Engineer: The target is the phage gp6-like head-tail connector protein from Eubacteriales.

Target sequence: MTKEKLMTRVKSLLSTVPEQTLNFACDLVIEEICNYCNLLEVPDQLLNTATLMVRGLYNSTQLGTEQMQPAVKGVSRGDTSYSFASVAEQMAQLISSGDFLTDYRVQLNAFRKMRR

Starting minibinder: QSIEEKIRFVELAIRYVKADIKNIERKLEKIEREGKDDLETRAERRMLEGLYIESMELIKRLEKKLKKLEEELANQ

Analyst: All structures and binding effects here, however plausible, are predicted rather than measured.

Engineer: The first step is V17Y, in binder helix 1, where valine only grazes target F84. What happens?

Analyst: The modelled interaction gets much weaker, with no reliable placement of the binder. Tyrosine is probably too large for this spot.

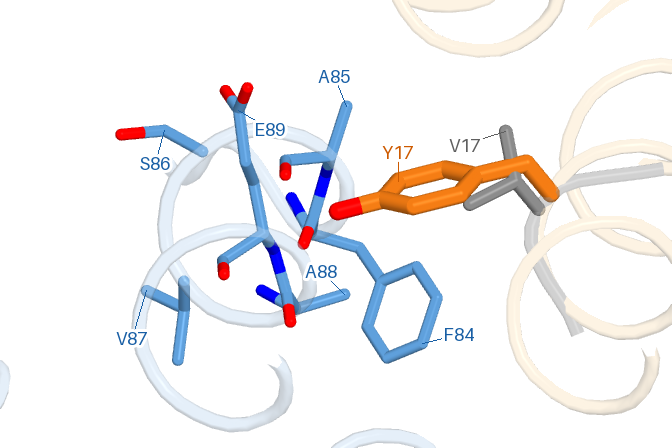
V17Y overlaid on the earlier pose near target F84 and A85, with the old side chain gray, the new one orange and target residues blue. These views use one predicted model apiece and draw its polar contacts as dashes; the text follows the consensus of the predictions, so the two can differ.

Engineer: Binder R61, in helix 2, forms a salt bridge with target E89. What about R61K?

Analyst: It is predicted to be very harmful, leaving the bound arrangement uncertain. Lysine keeps the charge, so arginine's reach and forked tip may be what matters.

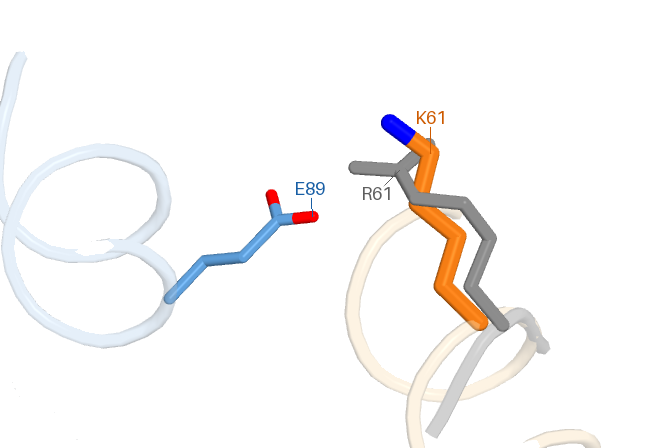
R61K beside target E89.

Engineer: And S55Y+R61K? Besides the bridging arginine, this replaces a helix 2 serine that brushes target A85.

Analyst: The pair scores far below the current lead, still the starting design. No dependable complex emerges. R61K alone could explain that, and tyrosine does not rescue it.

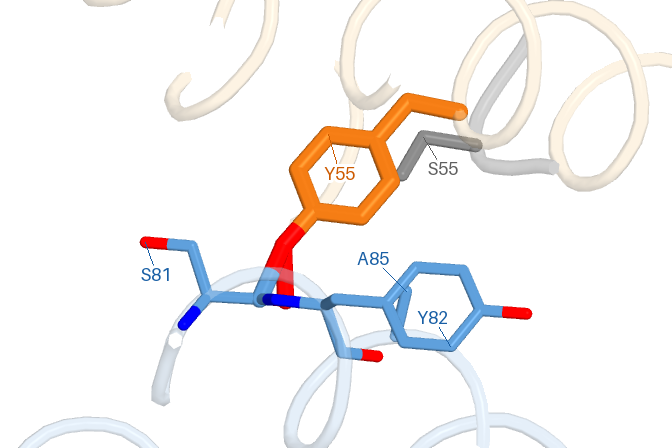
S55Y near target S81, Y82 and A85.

Engineer: Next is E5F+M47K. Binder E5, in helix 1, rests against target N35, while M47, in helix 2, hardly reaches target S81.

Analyst: This is predicted to be helpful and becomes the current lead. F5 lies against target E31, E32 and N35, while K47 has no lasting contact. Replacing a negative charge with a broad ring beside glutamates plausibly helps, but neither change is tested alone.

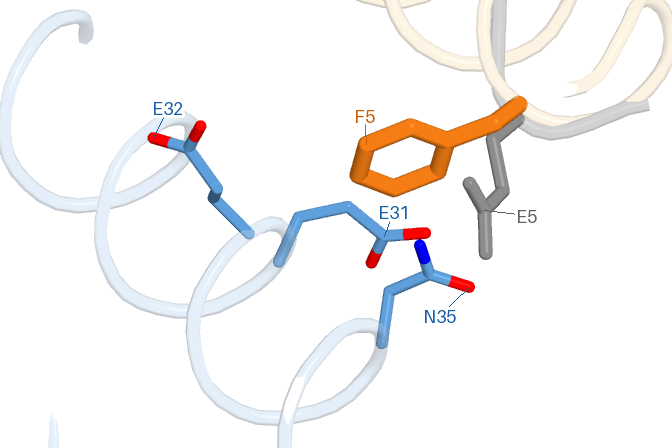
E5F beside target E31, E32 and N35.

Engineer: Binder L12, in helix 1, nestles against target F24, D27 and L28. How does L12F fare?

Analyst: It is predicted to weaken binding greatly. The binder finds no convincing position, perhaps because a rigid ring fits poorly where leucine sits.

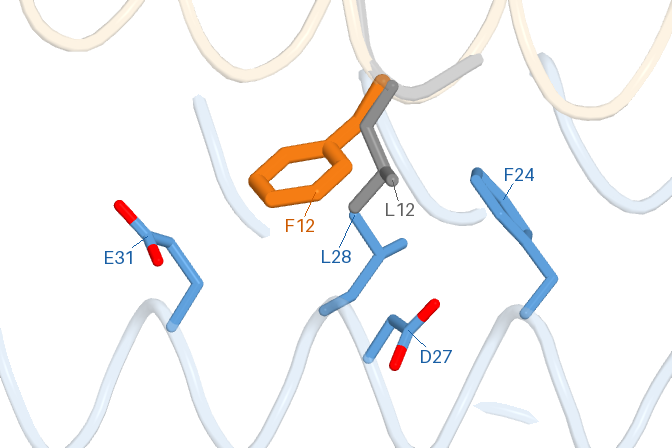
L12F among target F24, D27, L28 and E31.

Engineer: What about F9L+L12A? That changes the same leucine and its helix 1 neighbour F9, which covers target L28, E31, E32 and I95.

Analyst: The modelled interaction gets far weaker, and no trustworthy contacts can be read. Shrinking both probably removes too much nonpolar surface, though their separate shares are unknown.

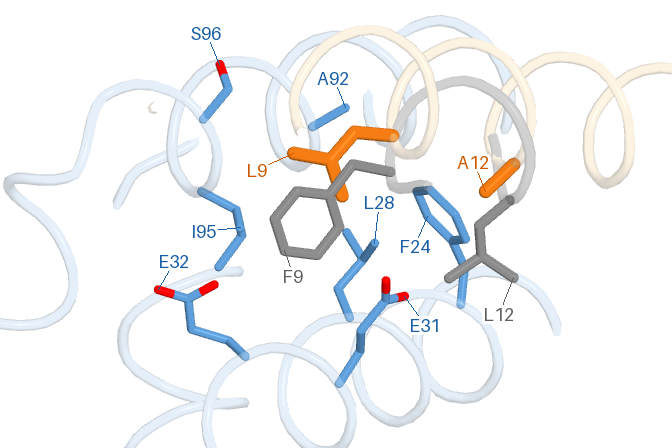
F9L+L12A near target F24, L28, E31, E32 and I95.

Engineer: In helix 2, binder E54 hydrogen-bonds to target S83 and leans on A85. What does E54D do?

Analyst: It is predicted to be severely damaging. D54 only skims target A85, and the hydrogen bond is gone. Aspartate has the same charge but seems too short to reach.

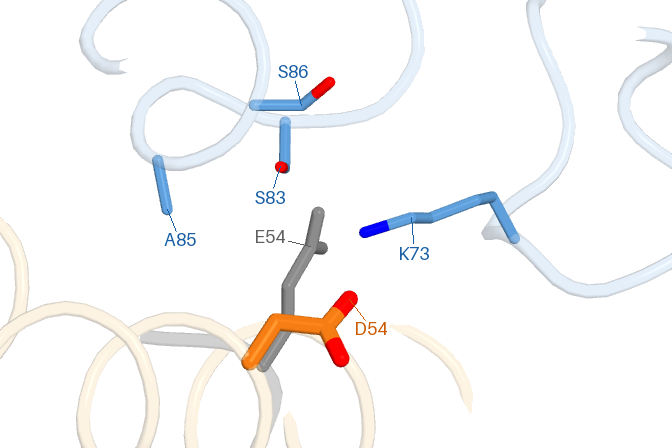
E54D near target S83 and A85.

Engineer: Then comes A13W+Y16A, in helix 1. A13 touches target F24. Y16 hydrogen-bonds to target K3 and D27 and lies across N23, F24, D27 and F84.

Analyst: That scores far below the current lead, without a settled binding mode. Tryptophan may crowd target F24, alanine may leave a gap, or both.

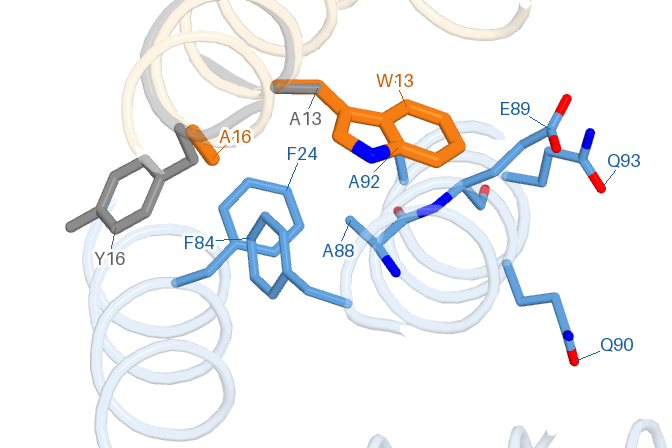
A13W+Y16A overlaid on the earlier pose near target F24, F84, A88 and A92.

Engineer: Binder R8, in helix 1, makes a salt bridge with target E31. What follows from R8E?

Analyst: Predicted binding weakens sharply, and the binder's placement becomes uncertain. Reversing the charge likely turns attraction into repulsion.

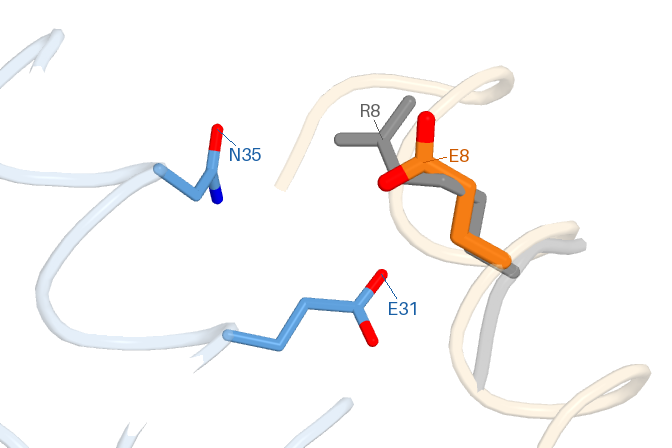
R8E beside target E31 and N35.

Engineer: And E54L, replacing the glutamate that meets target S83 and A85?

Analyst: It is predicted to be very harmful, with no credible docked structure. Leucine's side chain cannot hydrogen-bond. Together with E54D, this suggests that both length and polarity matter here.

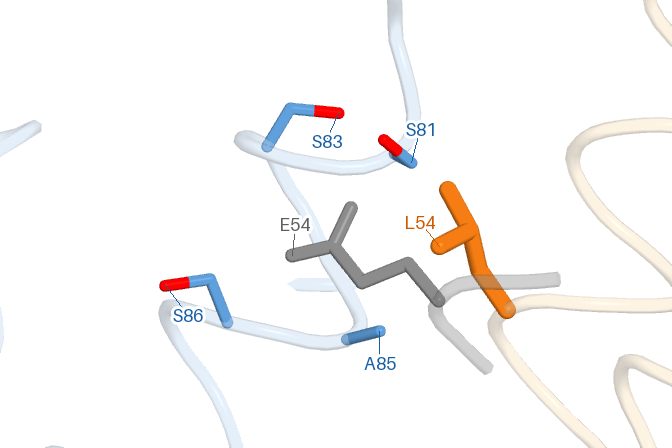
E54L near target S81, S83, A85 and S86.

Engineer: Binder L58, in helix 2, sits against target A85 and E89. How does L58V compare?

Analyst: It scores far above the current lead and takes its place. V58 keeps the same partners, while binder V17 gains contact with target A85 and binder E54 loses it. The smaller side chain may let the helices settle more snugly.

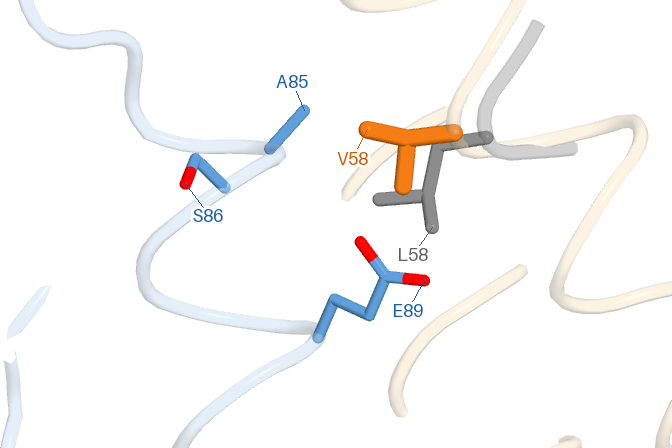
L58V beside target A85, S86 and E89.

Engineer: What if that valine, against target A85 and E89, changes again with V58M?

Analyst: The modelled interaction gets much weaker. Methionine touches the same residues, but the salt bridge from binder R61 to target E89 disappears. The longer chain may disturb that pairing, so V58 stays.

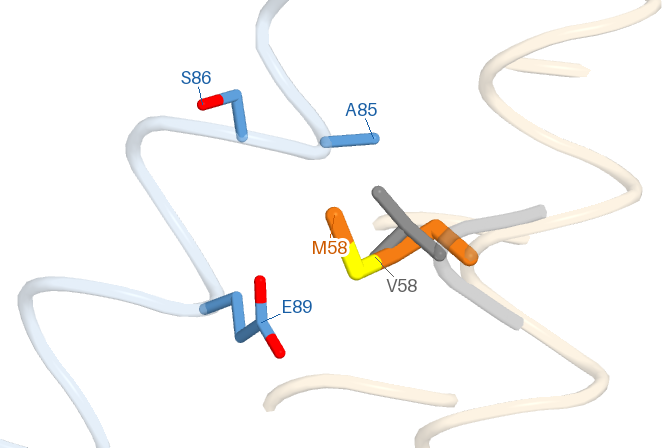
V58M beside target A85, S86 and E89.

Engineer: Binder F9 now contacts target L28, E31, E32, I95 and S96. What about F9V?

Analyst: It is predicted to be advantageous and joins the current lead. V9 touches target A92 and I95. Binder F5 lies against target E32 and now I95, and binder Q1 shifts from target S96 to G98. Less bulk at position 9 may give F5 room to settle.

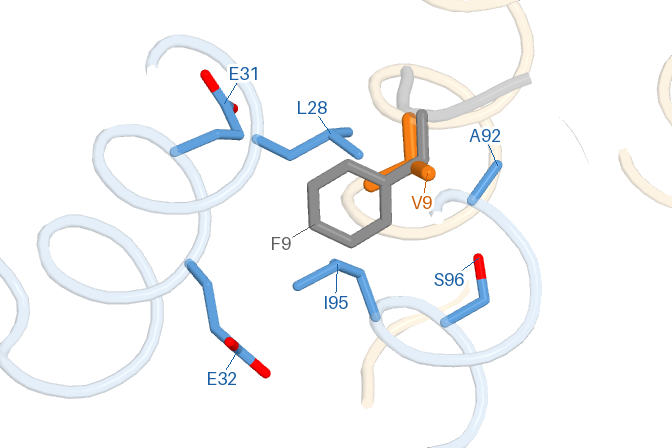
F9V among target L28, E32, A92 and I95.

Engineer: Next is Y16H. The tyrosine hydrogen-bonds to target K3 and D27, with its ring by N23, F24 and F84.

Analyst: This is predicted to be harmless but brings no gain, so Y16 stays. H16 loses target K3 yet keeps the D27 bond and touches N23, F24 and F84. The K3 bond therefore looks dispensable.

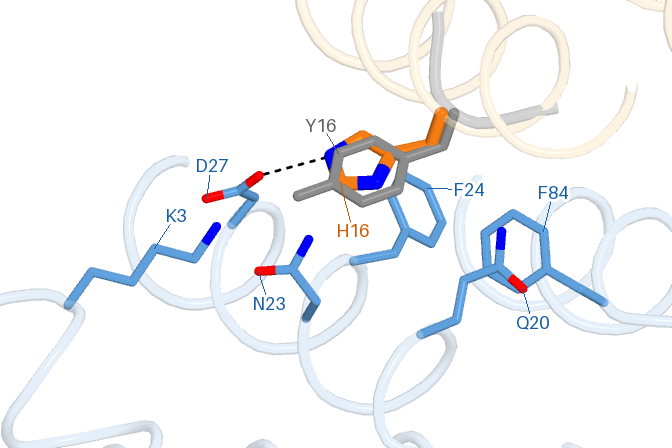
Y16H among target K3, N23, F24, D27 and F84.

Engineer: How about Q1I+D20L? Binder Q1, in the opening loop, hydrogen-bonds to target N35 and touches G98. Binder D20, in helix 1, hydrogen-bonds to target Q20 and rests on it and F84.

Analyst: The pair is predicted to weaken binding. I1 keeps target G98 and L20 keeps F84, but both hydrogen bonds vanish, and binder L51 leaves target S83. The lost polar contacts are a likely cause, though neither change can be singled out.

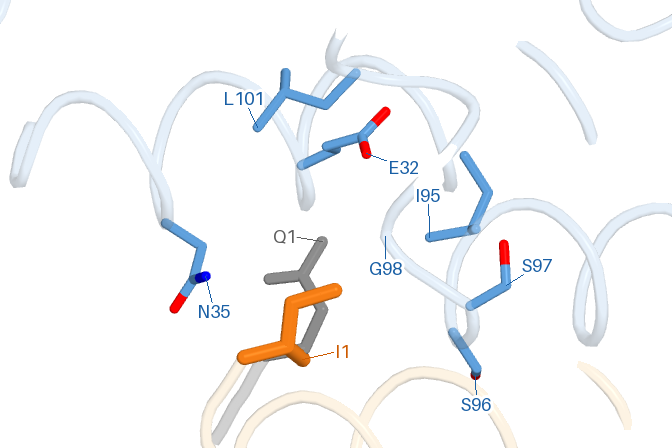
Q1I near target N35, S96 and G98.

Engineer: What does Y16W do, replacing the tyrosine that bonds to target K3 and D27 and covers N23, F24 and F84?

Analyst: It is predicted to be tolerated, scoring about level, and the current lead stands. W16 bonds to target D27 and contacts Q20, N23, F24 and F84. An aromatic ring that can donate a hydrogen bond appears sufficient.

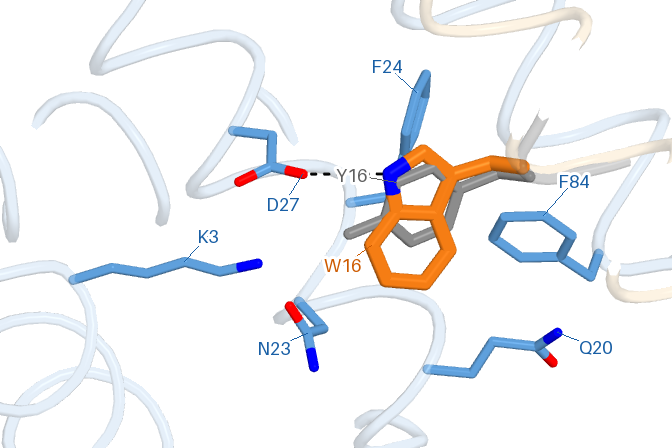
Y16W among target Q20, N23, F24, D27 and F84.

Engineer: And L12W+Y16H, changing that tyrosine along with the leucine against target F24, D27 and L28?

Analyst: It scores below the current lead. W12 meets target D27 and E31 but leaves F24 and L28. H16 retains target F24, F84 and the D27 bond, and binder K6 picks up target S96. Since Y16H alone is neutral, tryptophan's loss of nonpolar partners is the likelier cause.

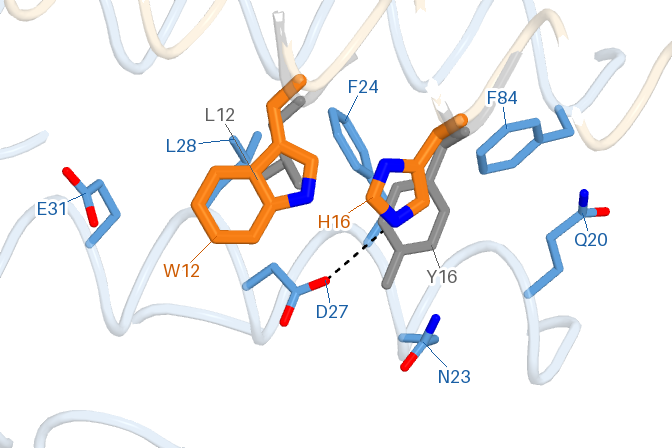
L12W+Y16H near target F24, D27, L28, E31 and F84.

Engineer: Which design ranks highest overall?

Analyst: The one carrying E5F+F9V+M47K+L58V, which is predicted to bind far more strongly than the start.

Final sequence: QSIEFKIRVVELAIRYVKADIKNIERKLEKIEREGKDDLETRAERRKLEGLYIESMEVIKRLEKKLKKLEEELANQ

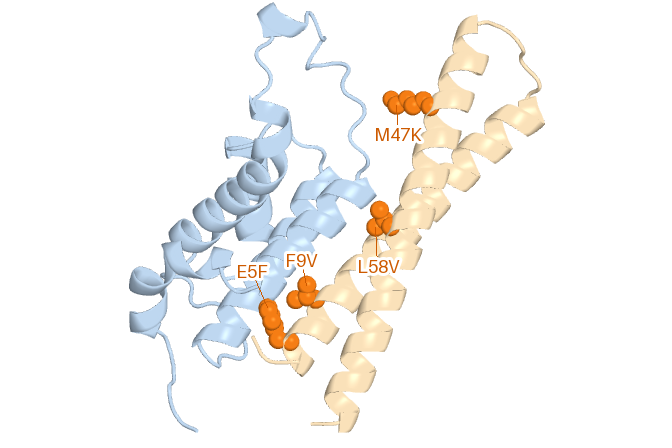
The whole final complex, with the target pale blue, the binder pale orange and side chains that differ from the start as orange spheres.

Engineer: So what does this target want from a binder?

Analyst: Along helix 1, the predictions favor leucine at 12 against target F24 and L28, and a hydrogen-bonding aromatic at 16 reaching target D27, F24 and F84. They favor compact valines at 9, by target A92 and I95, and at 17 and 58, around target A85. Phenylalanine at 5 appears to suit target E31, E32, N35 and I95, although it arrives together with K47.

Around this core, the predictions favor arginines at 8 and 61 for target E31 and E89, and probably polar residues at 1 and 20. Glutamate is preferred at 54, though the final model shows no steady contact there to explain it. They argue against large rings at 12 or 17, a long chain at 58, negative charge at 8, lysine at 61, and shrinking 9 and 12 together.